# Antibody substitutions against a DUF5666 protein

The target is a DUF5666 domain-containing protein from Ectothiorhodospiraceae.

Target sequence (residues unprefixed): MRGTVTLFNSEDGVAAVETEHGEFTVLGIMDDDAVAVGDIITGDLESLDYQVMNNETRGVSLSVYVEDTELPLEEAEQKLQ

Starting antibody Fv (heavy chain H:, light chain L:, each numbered sequentially): VH: QVQLQESGPGLVKPSETLSLTCTVSGFSIAMDDLHWVRQAPGKGLEWLGVIKSDGSTSYNTPFTSRLTISVDTSKNQFSLKLSSVTAADTAVYYCARELGDLFNHWGQGTLVTVSS VL: EIVLTQSPDFQSVTPKEKVTITCRASQSVGLMLHWYQQKPDQSPKLLIKHAAYRASGIPSRFSGSGSGTDFTLTINSLEAEDAATYYCQQSYTLPYTFGQGTKLEIK

Structure prediction before any mutation:
């Protein structure tokens, strides 16, 4: 599954990824330098907990903790505060 | 900005119930896992329990019979009740927000003393 | 329950020296091991996340390493402001647990 990083809170190390279904996945990013807004992420964006995904934009693996899946935008924005 | 603030009585008598509230601003608690952690004077941190965003709770083993964590989403508050307290329950009590699997945001802590 | 054992319990150190603190888990926690700094009369502050990654705003003199059961926090050139108590914490399984703490004092 493919998604685009639309929000990134670098202070808390948390990103929101808009999936191709138009819903939002909230990720805890283990290495904050491995992601930026606009990056294309591939992986299982609809399953919770620890995963290794791919950052296709940077050509690197991305270690994440999937906190929430299938959120509307407003709830994803709240999480990234 | 995200803020958590503990409140409640600073003194509780033995055998009574310790009751604390954590008031949250900057996010809706309906979406998050919310924890209580305590620290006896001069001692380490002790995890007490969590109320998850789905309303389920999990408590540390020594507290399963005495601890209740609850949420009031209309007030953006969550609460701790610890029954049958003794002097061993004297501690600073912290509320904390879990984001990912991390405690990024903590309250200031409130000291509760259990004394006759 | 997963027991985390820190070493040492206490260390008095000279500024600019290297400090190493260890945390051993009673069973594997993978990378789900975090370090917190707590100064007197303050709340804990997240320092290192997932064994090795500094939290936002944490100086580069702090580093972490390890996986599974054996973890290390390193302060490469100790500053006076680093006098604090340091806790490891696992999030691998509930109940979450903390190490007993390591208190650092400045000579």
């Amino acid at each position: 599954m493919r998604g685009t990083v639309t929000l990134f809170n670098s202070e808390d190390g948390v990103a929101a990824v808009e999936t191709e279904h138009g819903e939002f996945t909230v990720l805890g990013i283990m290495d904050d330098d491995a992601v930026a807004v606009g990056d294309i992420i591939t992986g299982d964006l609809e399953s919770l907990d620890y995963q290794v995904m791919n950052n296709e934009t940077r050509g690197v693996s991305l270690s994440v903790y999937v906190e929430d899946t299938e959120l509307p935008l407003e709830e994803a924005e709240q999480k990234l505060q | 900005q995200v803020q958590l603030q503990e409140s409640g009585p600073g003194l509780v008598k033995p055998s009574e119930t310790l009751s604390l509230t954590c008031t949250v601003s900057g996010f809706s608690i309906a979406m998050d896992d919310l924890h209580w952690v305590r620290q006896a004077p001069g001692k380490g941190l002790e995890w007490l329990g969590v109320i998850k965003s789905d309303g389920s709770t999990s408590y540390n083993t020594p507290f399963t019979s005495r601890l209740t964590i609850s949420v009031d989403t209309s007030k953006n508050q969550f609460s701790l009740k610890l029954s049958s307290v003794t002097a061993a329950d004297t501690a600073v009590y912290y509320c904390a927000r879990e984001l990912g699997d991390l405690f990024n945001h903590w309250g200031q802590g409130t000291l509760v003393t259990v004394s006759s | 329950e997963i027991v985390l054992t820190q070493s040492p319990d206490f260390q008095s150190v000279t500024p600019k020296e290297k400090v190493t603190i260890t945390c051993r888990a009673s069973q594997s926690v993978g990378l789900m091991l975090h370090w917190y700094q707590q100064k007197p009369d303050q709340s804990p502050k997240l320092l290192i996340k997932h064994a090795a990654y500094r939290a936002s705003g944490i100086p580069s003199r702090f580093s972490g390493s390890g996986s599974g059961t054996d973890f290390t926090l390193t302060i490469n050139s100790l500053e006076a402001e680093d006098a604090a108590t340091y806790y490891c914490q696992q999030s691998y399984t509930l109940p979450y647990t903390f190490g007993q703490g390591t208190k650092l004092e400045i000579k």

All structures and outcomes here are computed predictions, untested by experiment.

## L:Y53V

Q: L:Y53, in CDR-L2, rests against target loop residues M30 and D31. Is predicted binding with valine stronger or weaker than that of the incumbent, the best design so far?

A: Weaker, so the starting design stays. The variant has no reliable pose, but valine probably cannot cover the loop as the ring does.

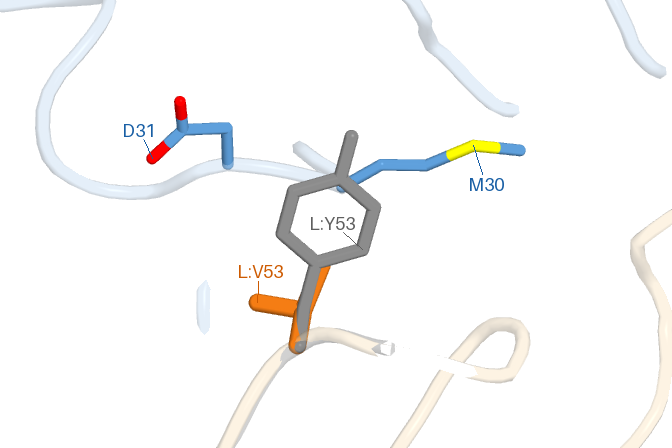
L:Y53V overlaid on the earlier pose near M30 and D31, with the old side chain gray, the new orange and target residues blue. These views use one predicted model apiece and draw its polar contacts as dashes; the text goes by what most predictions agree on, which may be fewer bonds.

## H:L99S and L:K49Q

Q: H:L99, in CDR-H3, contacts D12 and V14. Framework residue L:K49 touches M30, hydrogen-bonds to the I29 backbone and forms a salt bridge with D32. Do serine and glutamine, respectively, strengthen predicted binding?

A: No, it weakens greatly, and the pose is uncertain. Lost hydrophobic bulk, lost charge or both could be responsible.

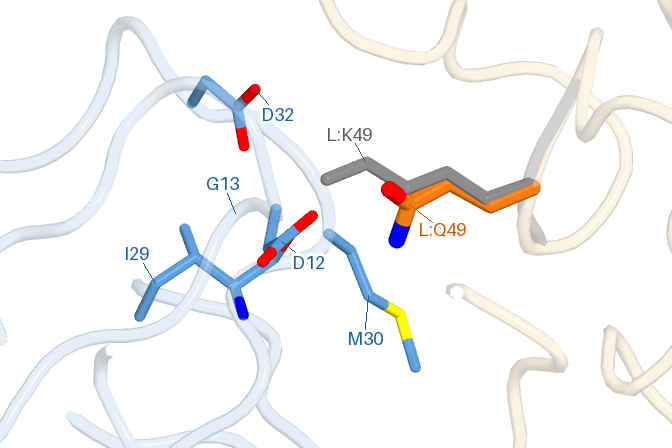
L:K49Q overlaid on the earlier pose near I29, M30 and D32.

## H:S53E

Q: H:S53, in CDR-H2, makes no consistent target contact. Is a glutamate variant expected to keep, gain or lose binding?

A: Likely to keep it, and the incumbent stays. Glutamate forms a salt bridge with K79 but approaches the negative D68, so attraction and repulsion may cancel.

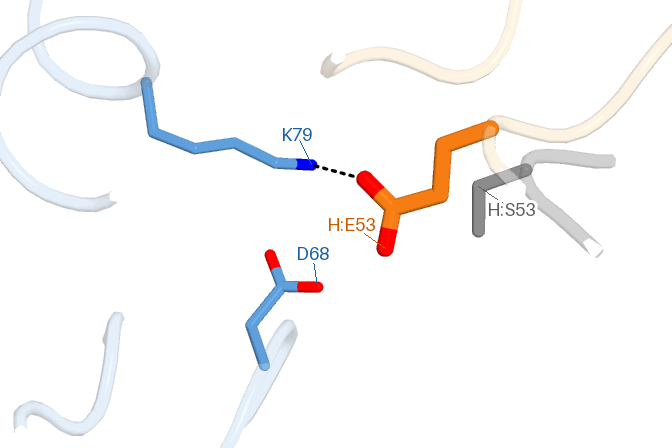
H:S53E with D68 and K79.

## H:S28I

Q: H:S28, in CDR-H1, grazes the helical residue Q78. Which word fits predicted binding with isoleucine: stronger or weaker?

A: Neither; about equal, so serine stays. Isoleucine lies against Q78 and H:L99 gains contact with K79, apparently to little benefit.

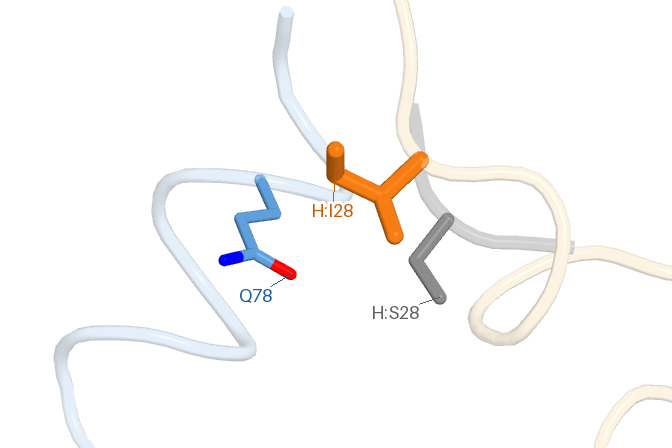
H:S28I beside Q78.

## H:N104S

Q: H:N104, in CDR-H3, only brushes D12. Does serine bring stronger predicted binding?

A: No, it weakens. No dependable pose emerges, and the faint original contact does not explain the loss.

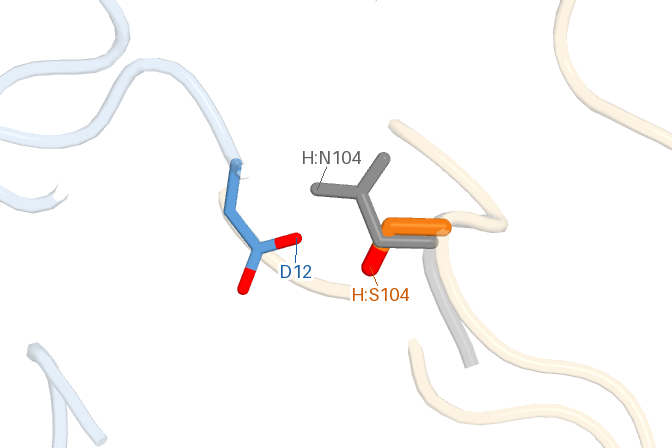
H:N104S beside D12.

## H:L99Y

Q: H:L99 sits against D12 and the strand residue V14. Should a tyrosine variant be expected to keep, gain or lose binding?

A: Likely to lose binding. Its placement is uncertain, but the larger ring may fit poorly in a space suited to leucine.

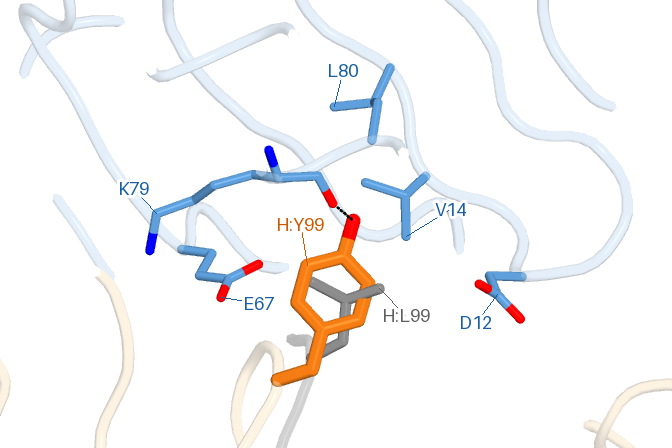
H:L99Y with D12, V14, E67, K79 and L80.

## L:Y53K

Q: The L:Y53 ring covers M30 and D31. Is modelled binding stronger or weaker with lysine?

A: Weaker, with no trustworthy pose. A positive charge might seem suited to this acidic loop, but the losses with both lysine and valine suggest that broad aromatic packing matters more.

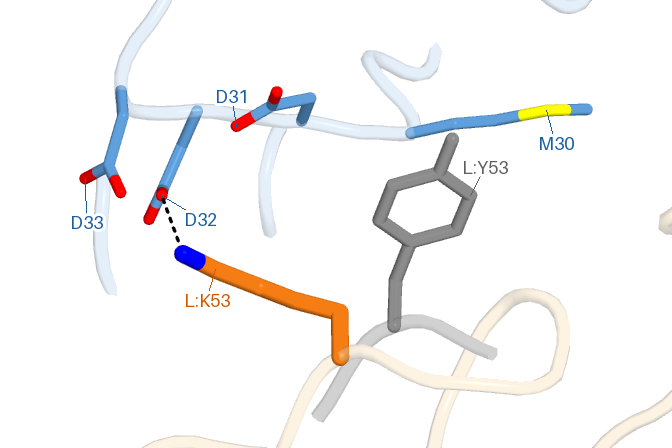
L:Y53K with M30, D31, D32 and D33.

## H:L99T

Q: Threonine replaces H:L99, the leucine against D12 and V14. Does predicted binding exceed the incumbent's?

A: No, it weakens, and the new contacts are unresolved. Threonine is shorter and more polar; alongside serine and tyrosine, it suggests a need for leucine's size and hydrophobicity.

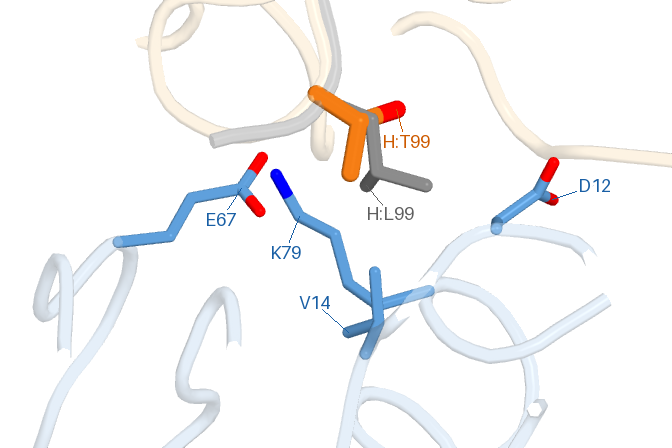
H:L99T overlaid on the earlier pose near D12, V14, E67 and K79.

## H:S28G

Q: Glycine removes the side chain of H:S28, which skims Q78. Is the variant expected to keep, gain or lose binding?

A: Likely to keep it, so the starting design remains the incumbent. Glycine makes no lasting contact. Elsewhere, L:M32 meets M30, H:H105 loses its hydrogen bond to D12, and H:D33 replaces H:D32 near the like-charged E67. With isoleucine also tolerated, this side chain seems to matter little.

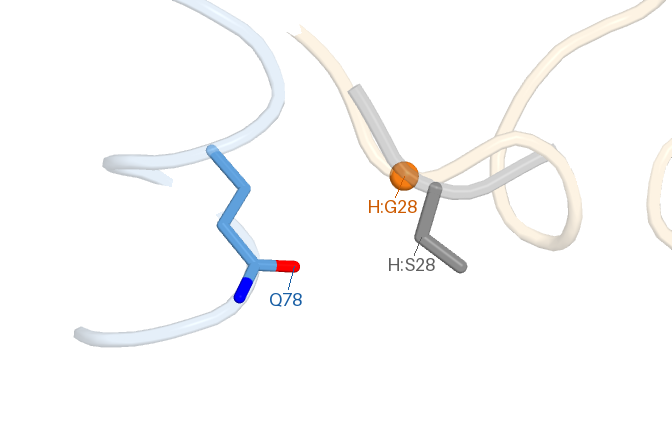
H:S28G beside Q78.

## H:G100A

Q: H:G100, in CDR-H3, hydrogen-bonds through its backbone to the strand residue E67. Is predicted binding stronger or weaker with alanine?

A: Much stronger, and this variant becomes the incumbent. The backbone bond persists, L:H50 gains packing and a hydrogen bond with Y50, and H:D32 no longer sits close to E67. Alanine is less flexible than glycine and may steady the loop in a favorable shape.

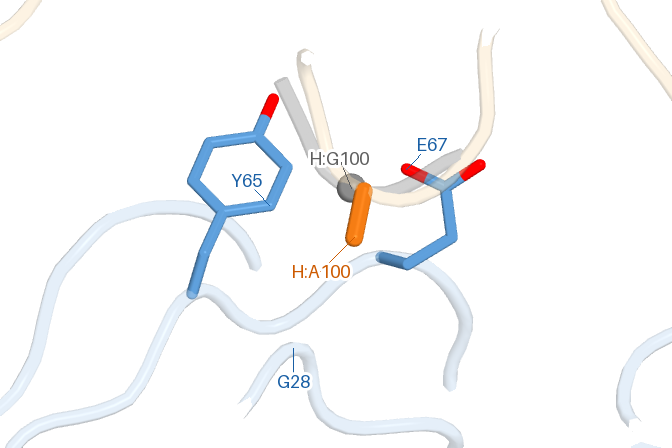
H:G100A with G28, Y65 and E67.

## H:A100V and H:N104R

Q: H:A100 holds the backbone bond to E67, while H:N104 hardly reaches D12. Do valine and arginine, respectively, bring stronger computed binding?

A: No, it weakens sharply. Valine contacts V14, G28, Y65 and E67. Arginine lies against D12 and hydrogen-bonds to its backbone, while H:H105 loses both its packing and its bond there. Valine may crowd the strands, or arginine may displace the histidine; the pair cannot separate these effects.

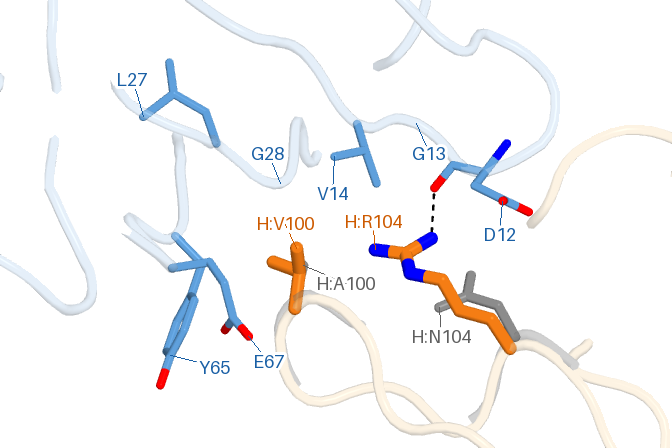
H:A100V and H:N104R with D12, V14, G28, Y65 and E67.

## H:R97Q

Q: H:R97, in CDR-H3, hydrogen-bonds to the backbone of K79 and Q81. Is a glutamine variant expected to keep, gain or lose binding?

A: Likely to lose binding. Glutamine makes no stable target contact, probably because it is too short to reach the carbonyls at the helix end.

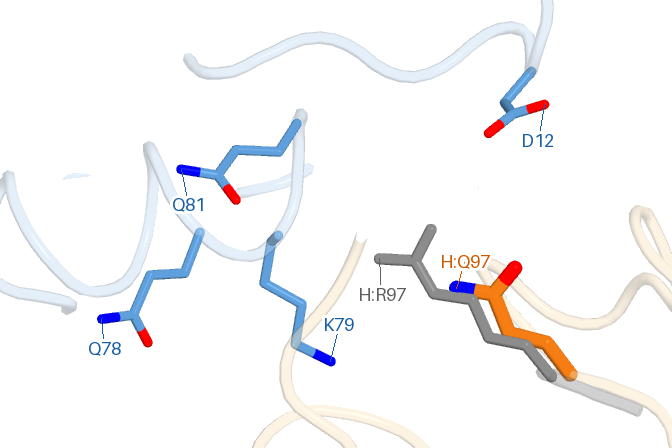
H:R97Q with D12, Q78, K79 and Q81.

## L:K49W and L:H50W

Q: L:K49 engages I29, M30 and D32, while L:H50, in CDR-L2, touches M30 and Y50 and hydrogen-bonds to the latter. With tryptophan at both, is predicted binding stronger or weaker?

A: Far weaker, without a reliable pose. Two bulky rings may overfill the space and sacrifice polar bonds, though neither substitution can be blamed alone.

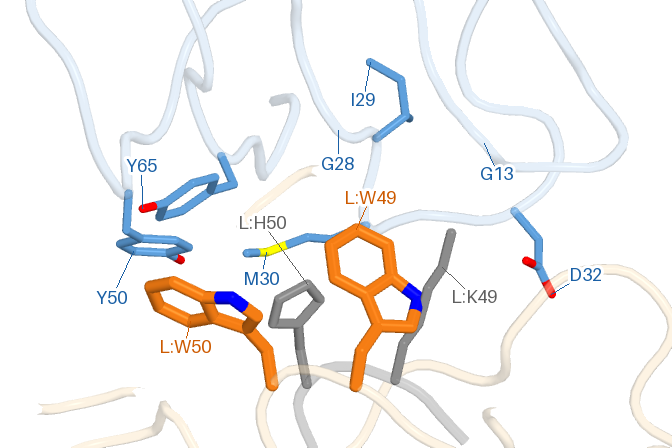
L:K49W and L:H50W with I29, M30, D32, Y50 and Y65.

## H:M31Y and L:M32Y

Q: H:M31, in CDR-H1, lies against E75 and K79 and hydrogen-bonds through its backbone to K79. L:M32, in CDR-L1, touches Y50. Do two tyrosines strengthen predicted binding?

A: Yes, and both join H:G100A in the incumbent. H:Y31 keeps the helix contacts and adds Q78; L:Y32 keeps Y50 and hydrogen-bonds to D49. Elsewhere, H:F27 meets Q81, H:S28 gains packing and a backbone bond with Q78, and L:Y53 loses D31. Broad rings with polar tips plausibly suit these surfaces, but each substitution's share is unknown.

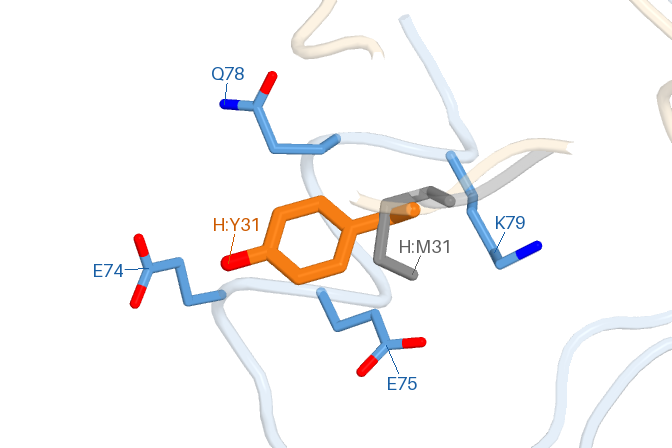
H:M31Y with E74, E75, Q78 and K79.

## H:D101R

Q: H:D101, in CDR-H3, rests on the strand residue Y65. Is an arginine variant expected to keep, gain or lose binding?

A: Likely to gain binding, so arginine is carried forward. It keeps the packing and adds a hydrogen bond to Y65, although H:D32 loses its salt bridge with K79. The benefit could come from the new bond or from removing negative charge near an acidic target.

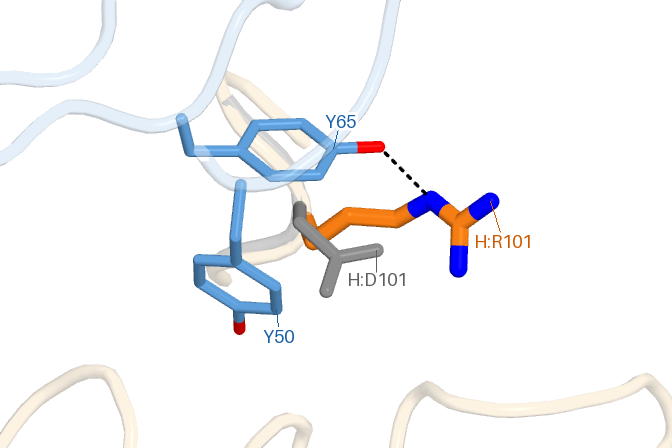
H:D101R with Y50 and Y65.

## H:R101A

Q: H:R101 both leans on Y65 and hydrogen-bonds to it. Which word fits modelled binding with alanine: stronger or weaker?

A: Neither; about equal, and arginine stays. Alanine still touches Y65 without the bond, suggesting that the earlier gain comes mainly from removing aspartate.

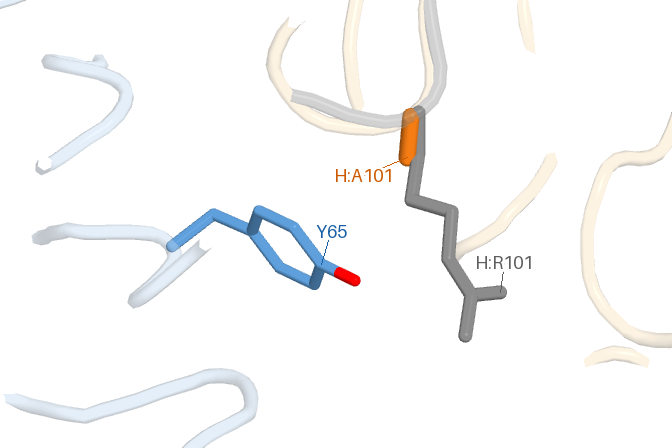
H:R101A beside Y65.

## H:D32W and H:R97Q

Q: H:D32, in CDR-H1, now only grazes K79, while H:R97 bonds to the backbone of Q78, K79 and Q81. Do tryptophan and glutamine, respectively, bring stronger predicted binding?

A: No, it weakens greatly. Tryptophan scarcely meets Q78, glutamine holds no contact, and H:S28 loses its packing and bond with Q78. H:R97Q alone harms an earlier incumbent, so it probably contributes; tryptophan's part is not isolated.

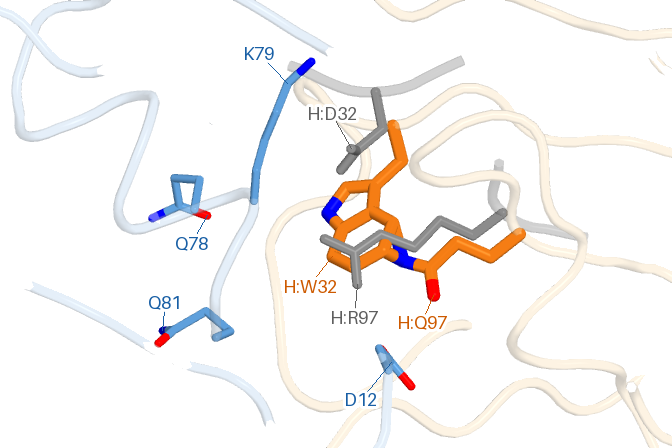
H:D32W and H:R97Q with D12, Q78, K79 and Q81.

## The resulting design

The overall best carries H:M31Y, H:G100A, H:D101R and L:M32Y. Its predicted binding is far stronger than the starting design's, and its interface is modelled with confidence.

Final sequence: VH: QVQLQESGPGLVKPSETLSLTCTVSGFSIAYDDLHWVRQAPGKGLEWLGVIKSDGSTSYNTPFTSRLTISVDTSKNQFSLKLSSVTAADTAVYYCARELARLFNHWGQGTLVTVSS VL: EIVLTQSPDFQSVTPKEKVTITCRASQSVGLYLHWYQQKPDQSPKLLIKHAAYRASGIPSRFSGSGSGTDFTLTINSLEAEDAATYYCQQSYTLPYTFGQGTKLEIK

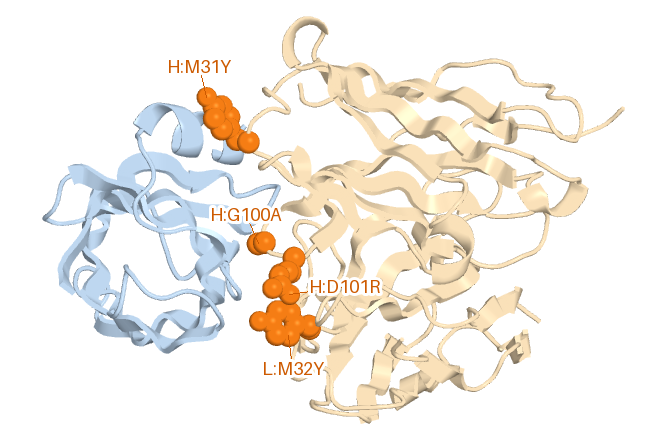
The final complex, with the target pale blue, the binder pale orange and side chains differing from the start as orange spheres.

## What this target wants

Along the target's strands, the predictions favor closely fitted CDR-H3 side chains: leucine at H:99 against V14, and alanine at H:100 with its backbone bonded to E67. Beside Y65, H:101 accepts arginine or alanine in preference to aspartate. Near D12, they favor retaining H:N104, with H:H105 supplying a hydrogen bond.

At the helix end, they favor the long hydrogen-bond donor H:R97. Tyrosines are favored as a pair at H:31, on the helix, and L:32, by D49 and Y50. Around M30, the preferred set is the positive L:K49, the polar ring of L:H50 and the aromatic L:Y53.

H:28 and H:53 tolerate the substitutions tried without benefit. The predictions discourage shortening H:R97, changing the size and character of H:L99, removing the L:Y53 ring, and adding paired bulk at L:49 and L:50 or at H:100 and H:104, where extra contacts accompany a much poorer result.